Researcher: The target is a response regulator from Gammaproteobacteria.

Target sequence: MPRVLTIEDDAVTGQEIVAELNSHGLDVDWADNGREGLAKAIAGGYDLITLDRMLPEVDGLTIVTTLRNLKIATPILMISALSDVDERVRGLRAGGDDYLTKPFASDEMAARVEVLLRRKQCAHDADSPAGGRPGAGPHHP

Starting minibinder: GMEEELREAERAHPRRIKGLIRLYNGVTESVSKNESFSEEKKRDLKSKLKVIFQNHLPDAGEDFKERKREIRRAH

The two are predicted to dock like this:
């Protein structure tokens, strides 16, 4: 049963994300600030993180880069009102796996979450000593 | 103009630094209180977080300097 951590300070947006993902059979834990969110992500146990870039006092990019420097590979869907190409590229280059701009359609958000969860499941299933195909290396974050 | 953009950058930088320090302190405290972590794990995470956040601070300083250079070049 996939567990999702949602890091979102806006109560309306957070409730919408939780409700939509719950309706898709996902167990959602909601952190309403960056400090709690980062601490929970470090403690682990999540299959995916949804992360608002614009949090009080902290840029979500700092959270992404911190997690990746700790070698925590949990898939991250970044959600942000920062919609220009440069900001999307910055999010992906910092280690975000996908980027969704606000305002978003709830079914698009859920679809992107499902895609990322499938990629994690496929990577887990392929994480055998042989790496699957000849010449393929071990699957590492 | 340029002077206004430079003043905005100067105001934003201390807030970014304060936010990074608060984030580091809060996360480090949370790690220390996490009873699911062994003492070895707590020491390892805190050591890594210290290095990571020591890099966030100078990176923020370099971003600030580069932002000011960009503002000056544009004017």
């Amino acid at each position: 049963m996939p567990r999702v951590l949602t890091i979102e300070d806006d109560a309306v947006t957070g409730q919408e994300i939780v409700a939509e993902l719950n309706s898709h059979g996902l167990d959602v834990d909601w952190a309403d600030n960056g400090r709690e969110g980062l601490a929970k992500a470090i403690a682990g146990g999540y299959d995916l993180i949804t992360l608002d870039r614009m949090l009080p006092e902290v840029d979500g990019l700092t959270i992404v880069t911190t997690l990746r420097n700790l070698k925590i590979a949990t898939p991250i869907l970044m959600i942000s009102a920062l919609s220009d190409v440069d900001e999307r590229v910055r999010g992906l280059r910092a280690g975000g796996d996908d980027y969704l701009t606000k305002p978003f359609a709830s079914d698009e958000m859920a679809a992107r979450v499902e895609v990322l969860l499938r990629r994690k499941q496929c990577a887990h299933d392929a994480d055998s000593p042989a790496g699957g195909r000849p010449g393929a290396g071990p699957h590492h974050p | 103009g340029m002077e206004e953009e430079l003043r905005e950058a100067e105001r934003a930088h201390p807030r970014r630094i304060k936010g990074l320090i608060r984030l580091y302190n809060g996360v480090t405290e949370s790690v220390s209180k996490n009873e699911s972590f062994s003492e070895e794990k707590k020491r390892d995470l805190k050591s890594k977080l210290k290095v990571i956040f020591q890099n966030h601070l100078p990176d923020a300083g370099e971003d600030f300097k580069e932002r000011k250079r960009e503002i000056r070049r544009a004017h």

All structures and binding effects discussed here are computed, not measured.

Explain what the first trial, Asn34Gly/Phe37Leu/Leu45Asn/His56Gly in the binder, does to binding.

Modeller: It is predicted to impair binding severely. In the starting binder, Phe37 rests on the target's Ala43, which Asn34 grazes, and Leu45 lies against target Ile42. Binder His56 meets target Thr62 and hydrogen-bonds to Thr66. The variant cannot be placed reliably on the target. Losing nonpolar cover and a hydrogen bond is a plausible cause, though no single swap can be blamed.

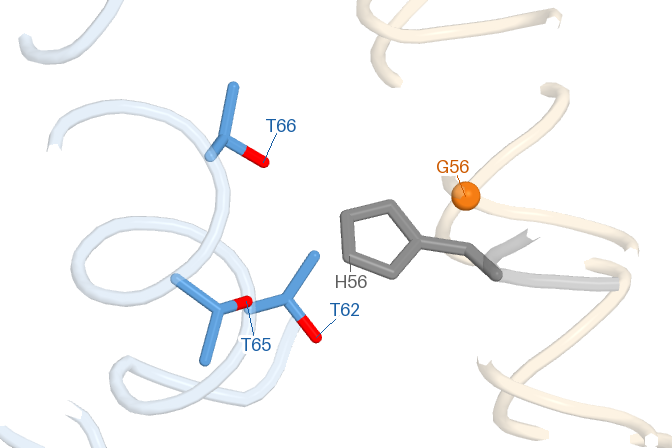
His56Gly beside target Thr62, Thr65 and Thr66, with the old side chain in gray, the new residue in orange and the target's residues in blue. Only one of the repeated predictions is pictured each time, with dashes for its possible hydrogen bonds; the discussion ignores those that don't recur across predictions.

Researcher: Is there any binding benefit from Arg22Met/Leu23His/Phe37Leu/Leu45Ile?

Modeller: None. It is a large predicted liability, so the starting design stays. Binder Arg22, on the first helix, forms a salt bridge with target Glu57, while Leu23 nestles among the target's Arg35, Leu38 and Val58. Methionine cannot keep that bridge, and histidine may be too polar for that patch. With no dependable bound structure, these remain inferences.

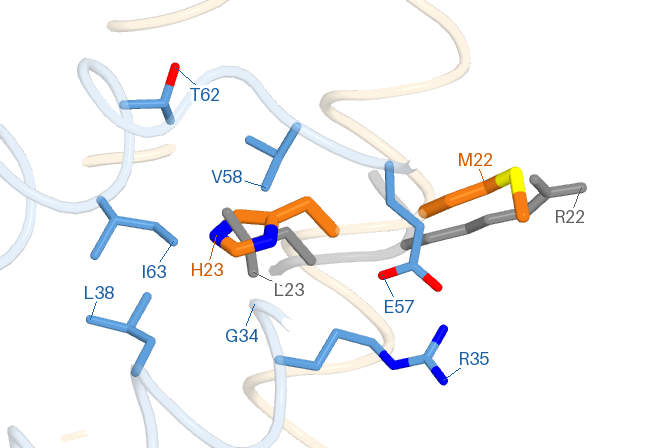
Leu23His and Arg22Met with target residues including Arg35, Leu38, Glu57 and Val58.

Researcher: Does His13Phe/Gly19Asn/Gly26Ala/Gln54Gly make this a weaker binder?

Modeller: No, a stronger one by prediction, and all four swaps carry forward in the best design so far. On the binder's first helix, Gly19 and Gly26 only skim the target. Now Asn19 lies against target Glu57 and Ala26 against target Arg35. In exchange, binder Leu20 eases off target Thr62, and binder Arg22 fits less closely against Glu57 while keeping its salt bridge. Binder positions 13 and 54 make no lasting contact before or after. Replacing the two glycines may fill gaps and steady the helix, but the credit belongs to the set.

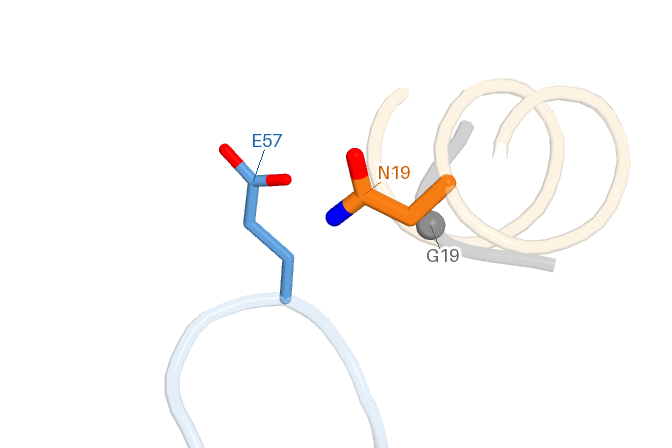
Gly19Asn next to target Glu57.

Researcher: Characterise the effect of Ile52Leu on binding.

Modeller: Strongly unfavourable: predicted binding suffers badly. Either side chain reaches from the binder's second helix to the target's Thr66, Asn69 and Leu70, so the contacts do not explain the drop. Isoleucine branches closer to the backbone than leucine, and that shape may fit this surface better.

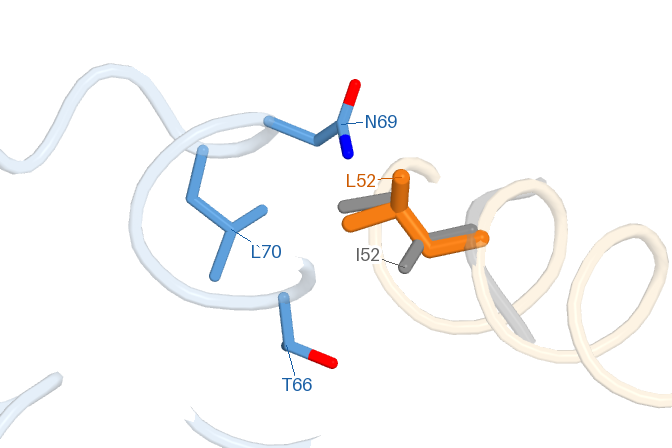
Ile52Leu with target Thr66, Asn69 and Leu70.

Researcher: Is Met2Glu expected to enhance or reduce affinity?

Modeller: It is expected to do neither, and it is not kept. This position opens the binder's first helix, and neither residue has a sustained contact with the target, so the added charge probably has little to act on.

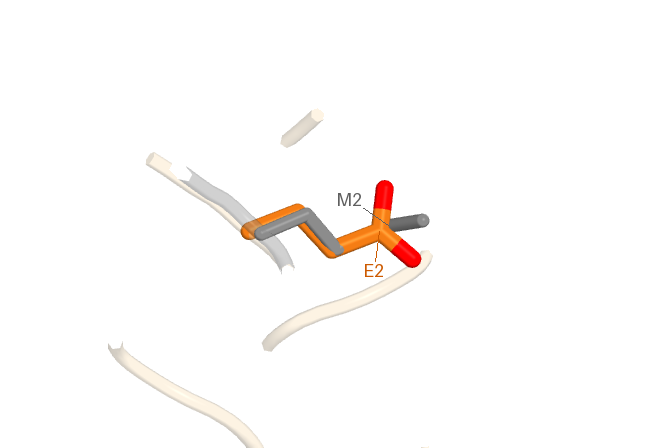
Met2Glu, with no target residue near enough to be drawn.

Researcher: Explain what Gly1Ser does to binding.

Modeller: It leaves predicted binding about the same, so Gly1 stays. The binder's amino terminus does not engage the target with either residue, and serine's hydroxyl finds no steady partner there.

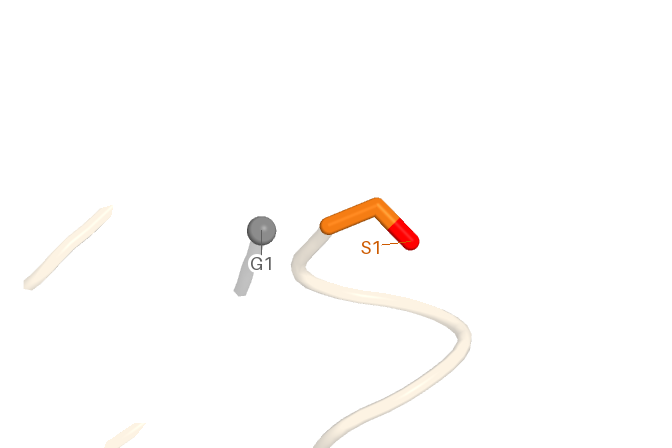
Gly1Ser, with no target residue within drawing range.

Researcher: Any binding benefit from Leu49Met?

Modeller: None, it is a predicted liability. Leu49, on the binder's second helix, lightly brushes the target's Ile42, Thr66 and Leu70. Methionine presses more closely on Ile42 and Leu70, yet the design fares worse. Leucine's branched shape may support the neighbouring side chains better than a flexible chain does.

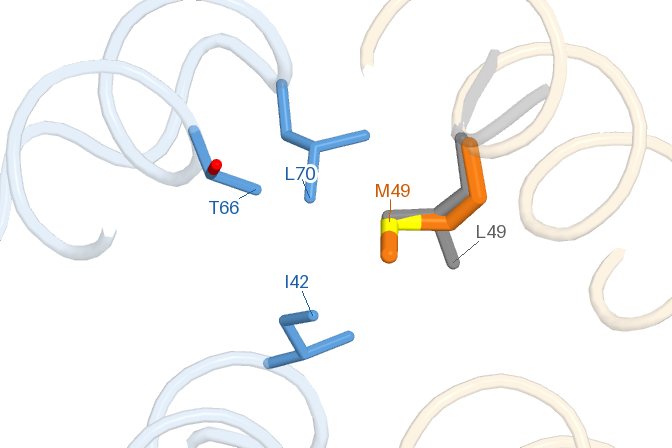
Leu49Met among target Ile42, Thr66 and Leu70.

Researcher: Does Asn19Asp/Leu23Phe/Val27Ile/Leu49Arg make the binder weaker?

Modeller: Yes, far weaker in the prediction, with no trustworthy bound arrangement. Judging from the old contacts, Asp19 would put a negative charge beside target Glu57, Phe23 could crowd target Leu38 and Val58, and Arg49 would bring a charge near the target's nonpolar Ile42 and Leu70. Ile27 enlarges a side chain that meets Leu38. This trial cannot separate their effects.

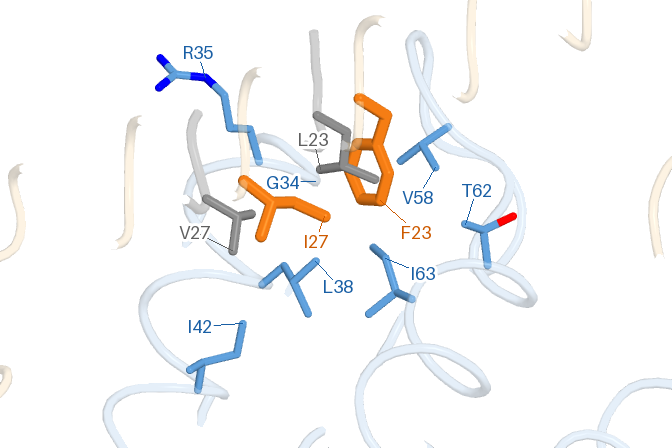
Leu23Phe and Val27Ile with target residues including Arg35, Leu38, Ile42 and Val58.

Researcher: Characterise the effect of Arg22Glu/Ser30Ala/Asn34Phe/Phe37Ala.

Modeller: Unfavourable: modelled binding suffers. Reversing the charge at binder position 22 trades the salt bridge with target Glu57 for one with target Arg35, but leaves two negative charges close together. In the binder's loop, Phe34 settles on target Ile42 and Ala43, while Ala37 loses the hold that Phe37 has on Ala43. Binder position 30 just grazes target Ala39 either way. The repulsion and the lost contact may outweigh the gains.

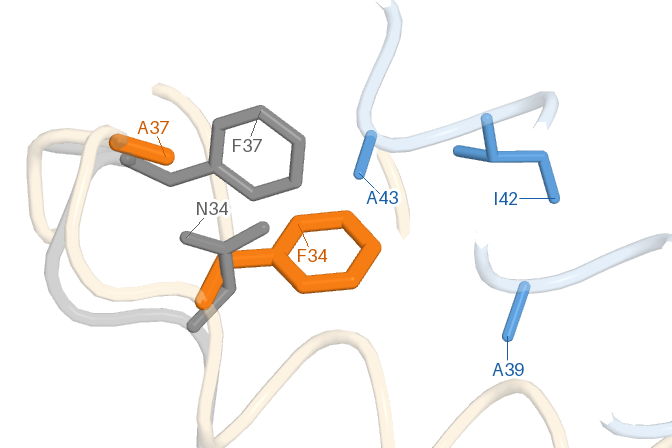
Asn34Phe and Phe37Ala near target Ala39, Ile42 and Ala43.

Researcher: Is Phe53Ala expected to be affinity-enhancing or affinity-reducing?

Modeller: Expected to be reducing. Phe53, on the binder's second helix, makes only glancing contact with target Leu38 and Thr66, and alanine loses even that. Binder Tyr24 now leans on Thr66 and hydrogen-bonds to it, while binder His56 loses its own bond to that residue. This suggests that the ring helps organise the side chains around it.

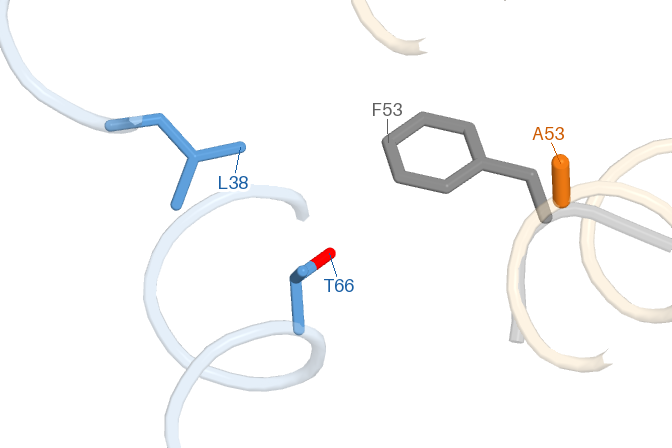
Phe53Ala with target Leu38 and Thr66.

Researcher: Explain what Asn19His/Leu20Ile/Ala26Ile/Lys48Phe does to binding.

Modeller: It greatly impairs predicted binding. Beforehand, the binder's Asn19, Ala26 and Lys48 sit against the target's Glu57, Arg35 and Leu70 respectively, and Leu20 just reaches target Thr62. Afterwards the binder's placement is too uncertain to read contacts from. Bulkier residues at 19, 26 and 48 may keep the helices from seating, but the cause is unresolved.

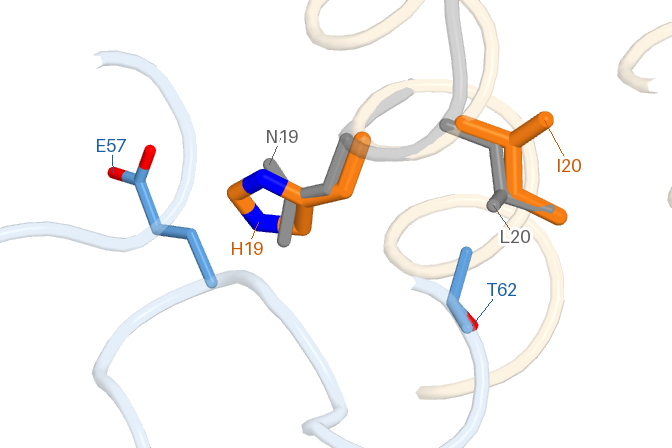
Asn19His and Leu20Ile near target Glu57 and Thr62, with the variant laid onto the earlier design's pose.

Researcher: Any binding benefit from Arg22Trp/Phe37Met/Ile52Tyr/His56Tyr?

Modeller: None. The computed loss is large, and no reliable complex emerges. Tryptophan cannot form the salt bridge to target Glu57, and methionine replaces the ring resting on target Ala43. The tyrosines would need room along the target helix bearing Thr62, Thr66 and Leu70, where binder Ile52 and His56 already sit closely, so crowding is one possibility.

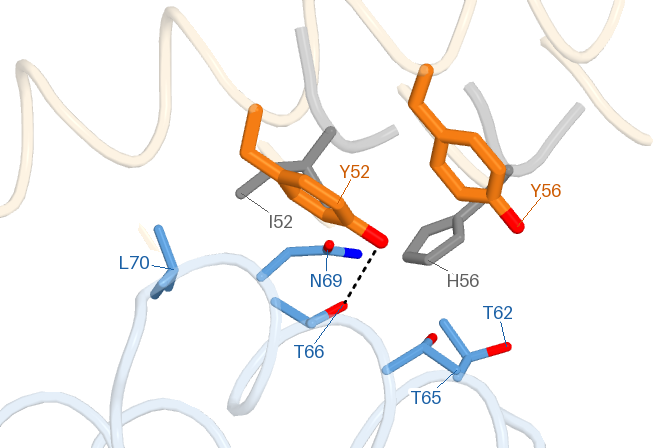
Ile52Tyr and His56Tyr alongside target Thr62, Thr65, Thr66, Asn69 and Leu70.

Researcher: Does Leu45Gly make this a weaker binder?

Modeller: Yes, it is predicted to be much weaker. Leu45, on the binder's second helix, covers target Ile42, and without it the binder has no well-defined position. Glycine removes the nonpolar side chain and also tends to loosen helices, so both effects may contribute.

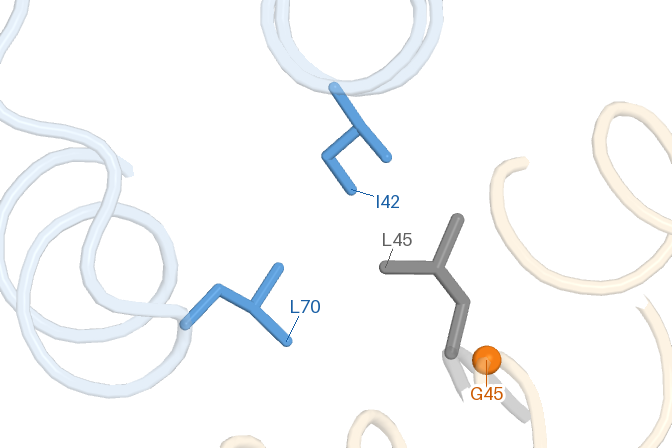
Leu45Gly near target Ile42 and Leu70, with the variant superimposed on the earlier design's pose.

Researcher: Characterise the effect of Leu23Met on binding.

Modeller: Unfavourable: predicted binding declines. Methionine keeps leucine's contacts with the target's Arg35, Leu38 and Val58 and adds Gly34, while binder Phe53 settles more firmly on Leu38. Those gains do not account for the result. Holding a more flexible side chain still may cost more than the extra contact returns.

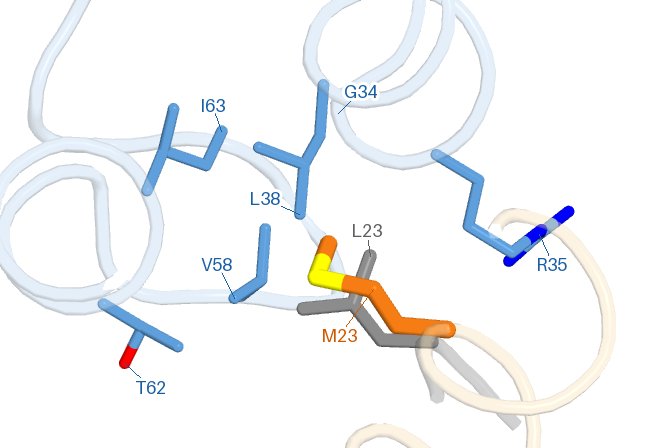
Leu23Met with target residues including Gly34, Arg35, Leu38 and Val58.

Researcher: Is Leu49Ala expected to raise or lower affinity?

Modeller: It is expected to lower it sharply. Binder Leu49 only skims the target's Ile42, Thr66 and Leu70, yet with alanine there is no convincing bound structure. Such light contacts hardly explain so large a loss. Alanine may leave a hollow between binder Leu45 and Phe53, which would also fit the milder loss with methionine, a residue of about leucine's size.

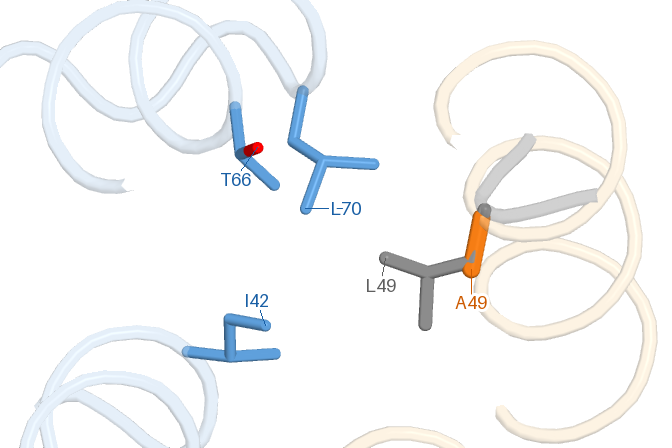
Leu49Ala with target Ile42, Thr66 and Leu70.

Researcher: Explain what Leu23Ile does to binding.

Modeller: It impairs modelled binding. Isoleucine still meets target Arg35 and Val58 but loses the close fit with Leu38. Binder Phe53 closes in on Leu38 and binder Val27 on target Ala39, apparently without compensating. Together with Leu23Met, this suggests that the site favours leucine's particular shape as well as its nonpolar character.

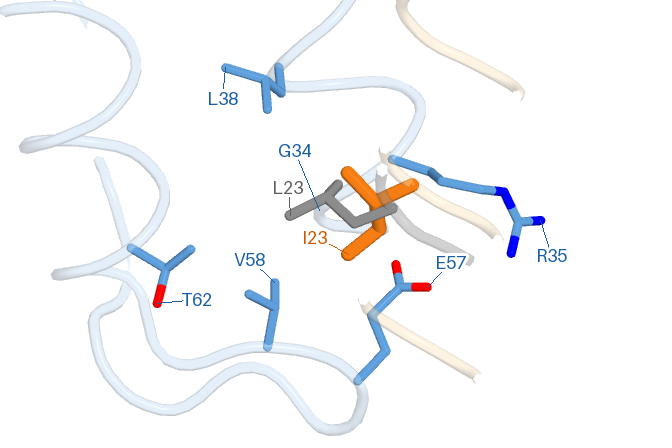
Leu23Ile with target residues including Arg35, Leu38 and Val58.

Researcher: Any binding benefit from Val27Ile on its own?

Modeller: No clear benefit or harm is predicted, so Val27 stays. From the binder's first helix, valine rests on target Leu38. Isoleucine keeps that contact and also reaches target Ala39. There seems to be room for the extra carbon but little reward for it, which suggests that the earlier loss involving this swap owes more to the three that accompany it.

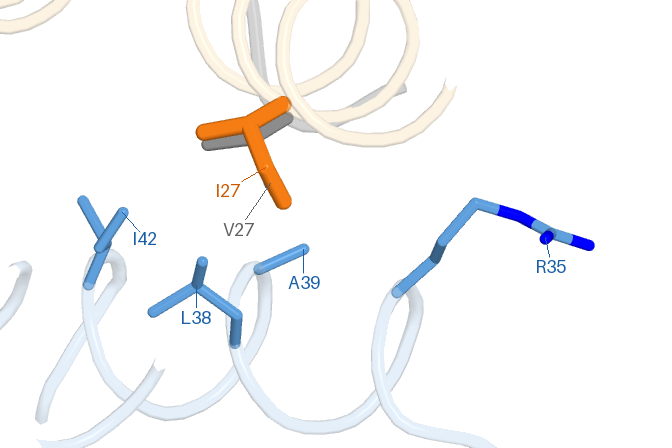
Val27Ile with target Arg35, Leu38, Ala39 and Ile42.

Researcher: Does Pro58Lys make this a weaker binder?

Modeller: No, it is predicted to be a stronger one, and the swap is kept. Binder position 58 lies in the second helix and has no lasting contact with the target as either residue, so direct contacts do not explain the gain. Proline lacks the backbone hydrogen that a helix uses for bonding, and lysine may allow a more regular helix close to binder His56.

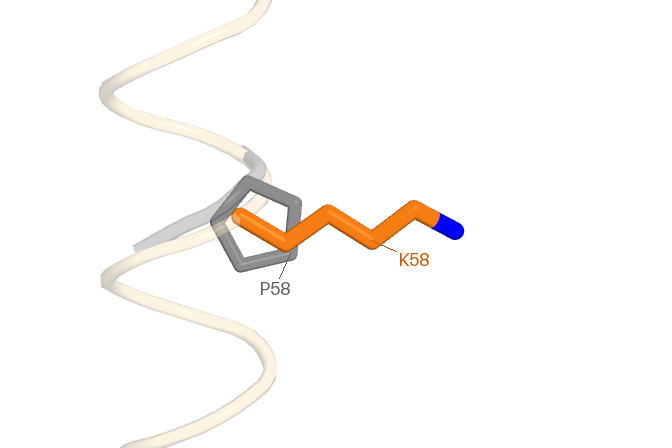
Pro58Lys, with no target residue close enough to be drawn.

Researcher: Which design is the best overall?

Modeller: The one carrying His13Phe/Gly19Asn/Gly26Ala/Gln54Gly/Pro58Lys. It is predicted to bind far better than the starting design, and its interface is modelled with confidence.

Final minibinder: GMEEELREAERAFPRRIKNLIRLYNAVTESVSKNESFSEEKKRDLKSKLKVIFGNHLKDAGEDFKERKREIRRAH

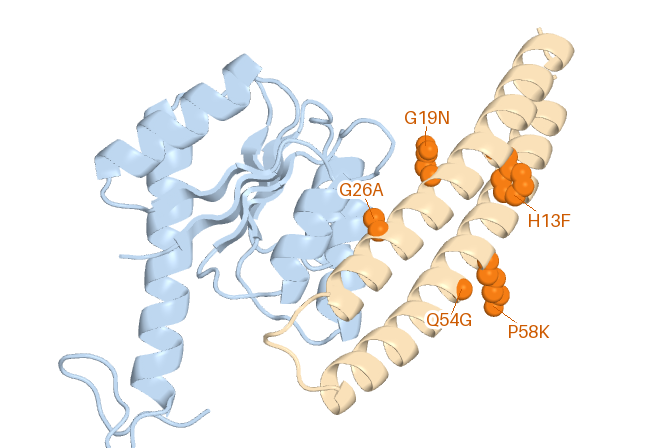
The whole final complex, with the target in pale blue, the binder in pale orange and the side chains that differ from the start as orange spheres.

Researcher: What does this target want from a binder?

Modeller: The predictions favour two helices presenting closely fitted nonpolar side chains, with a few polar contacts alongside. On the binder's first helix, that means leucine at 23 against target Arg35, Leu38 and Val58, and valine or isoleucine at 27 on Leu38. Binder Arg22 supplies a positive charge for target Glu57. Binder Asn19 and Ala26 add contacts with target Glu57 and Arg35, though the evidence for positions 19, 22 and 26 comes only from combined swaps.

On the second helix, the predictions favour leucine at 45 over target Ile42 and isoleucine at 52 against target Thr66, Asn69 and Leu70. Binder Leu49 and Phe53 matter despite their light contacts. The binder's Phe37 on target Ala43, Lys48 on target Leu70 and His56 hydrogen-bonded to target Thr66 complete the interface, although none is changed alone.

The predictions argue against stripping the large side chains from binder positions 45, 49 or 53, and probably against a negative charge near target Glu57. Even the conservative swaps tried at 23, 49 and 52 lower computed binding, so added contact is no guarantee of a gain. Away from the target, lysine is favoured over proline at binder position 58, possibly because it better supports the helix carrying these contacts.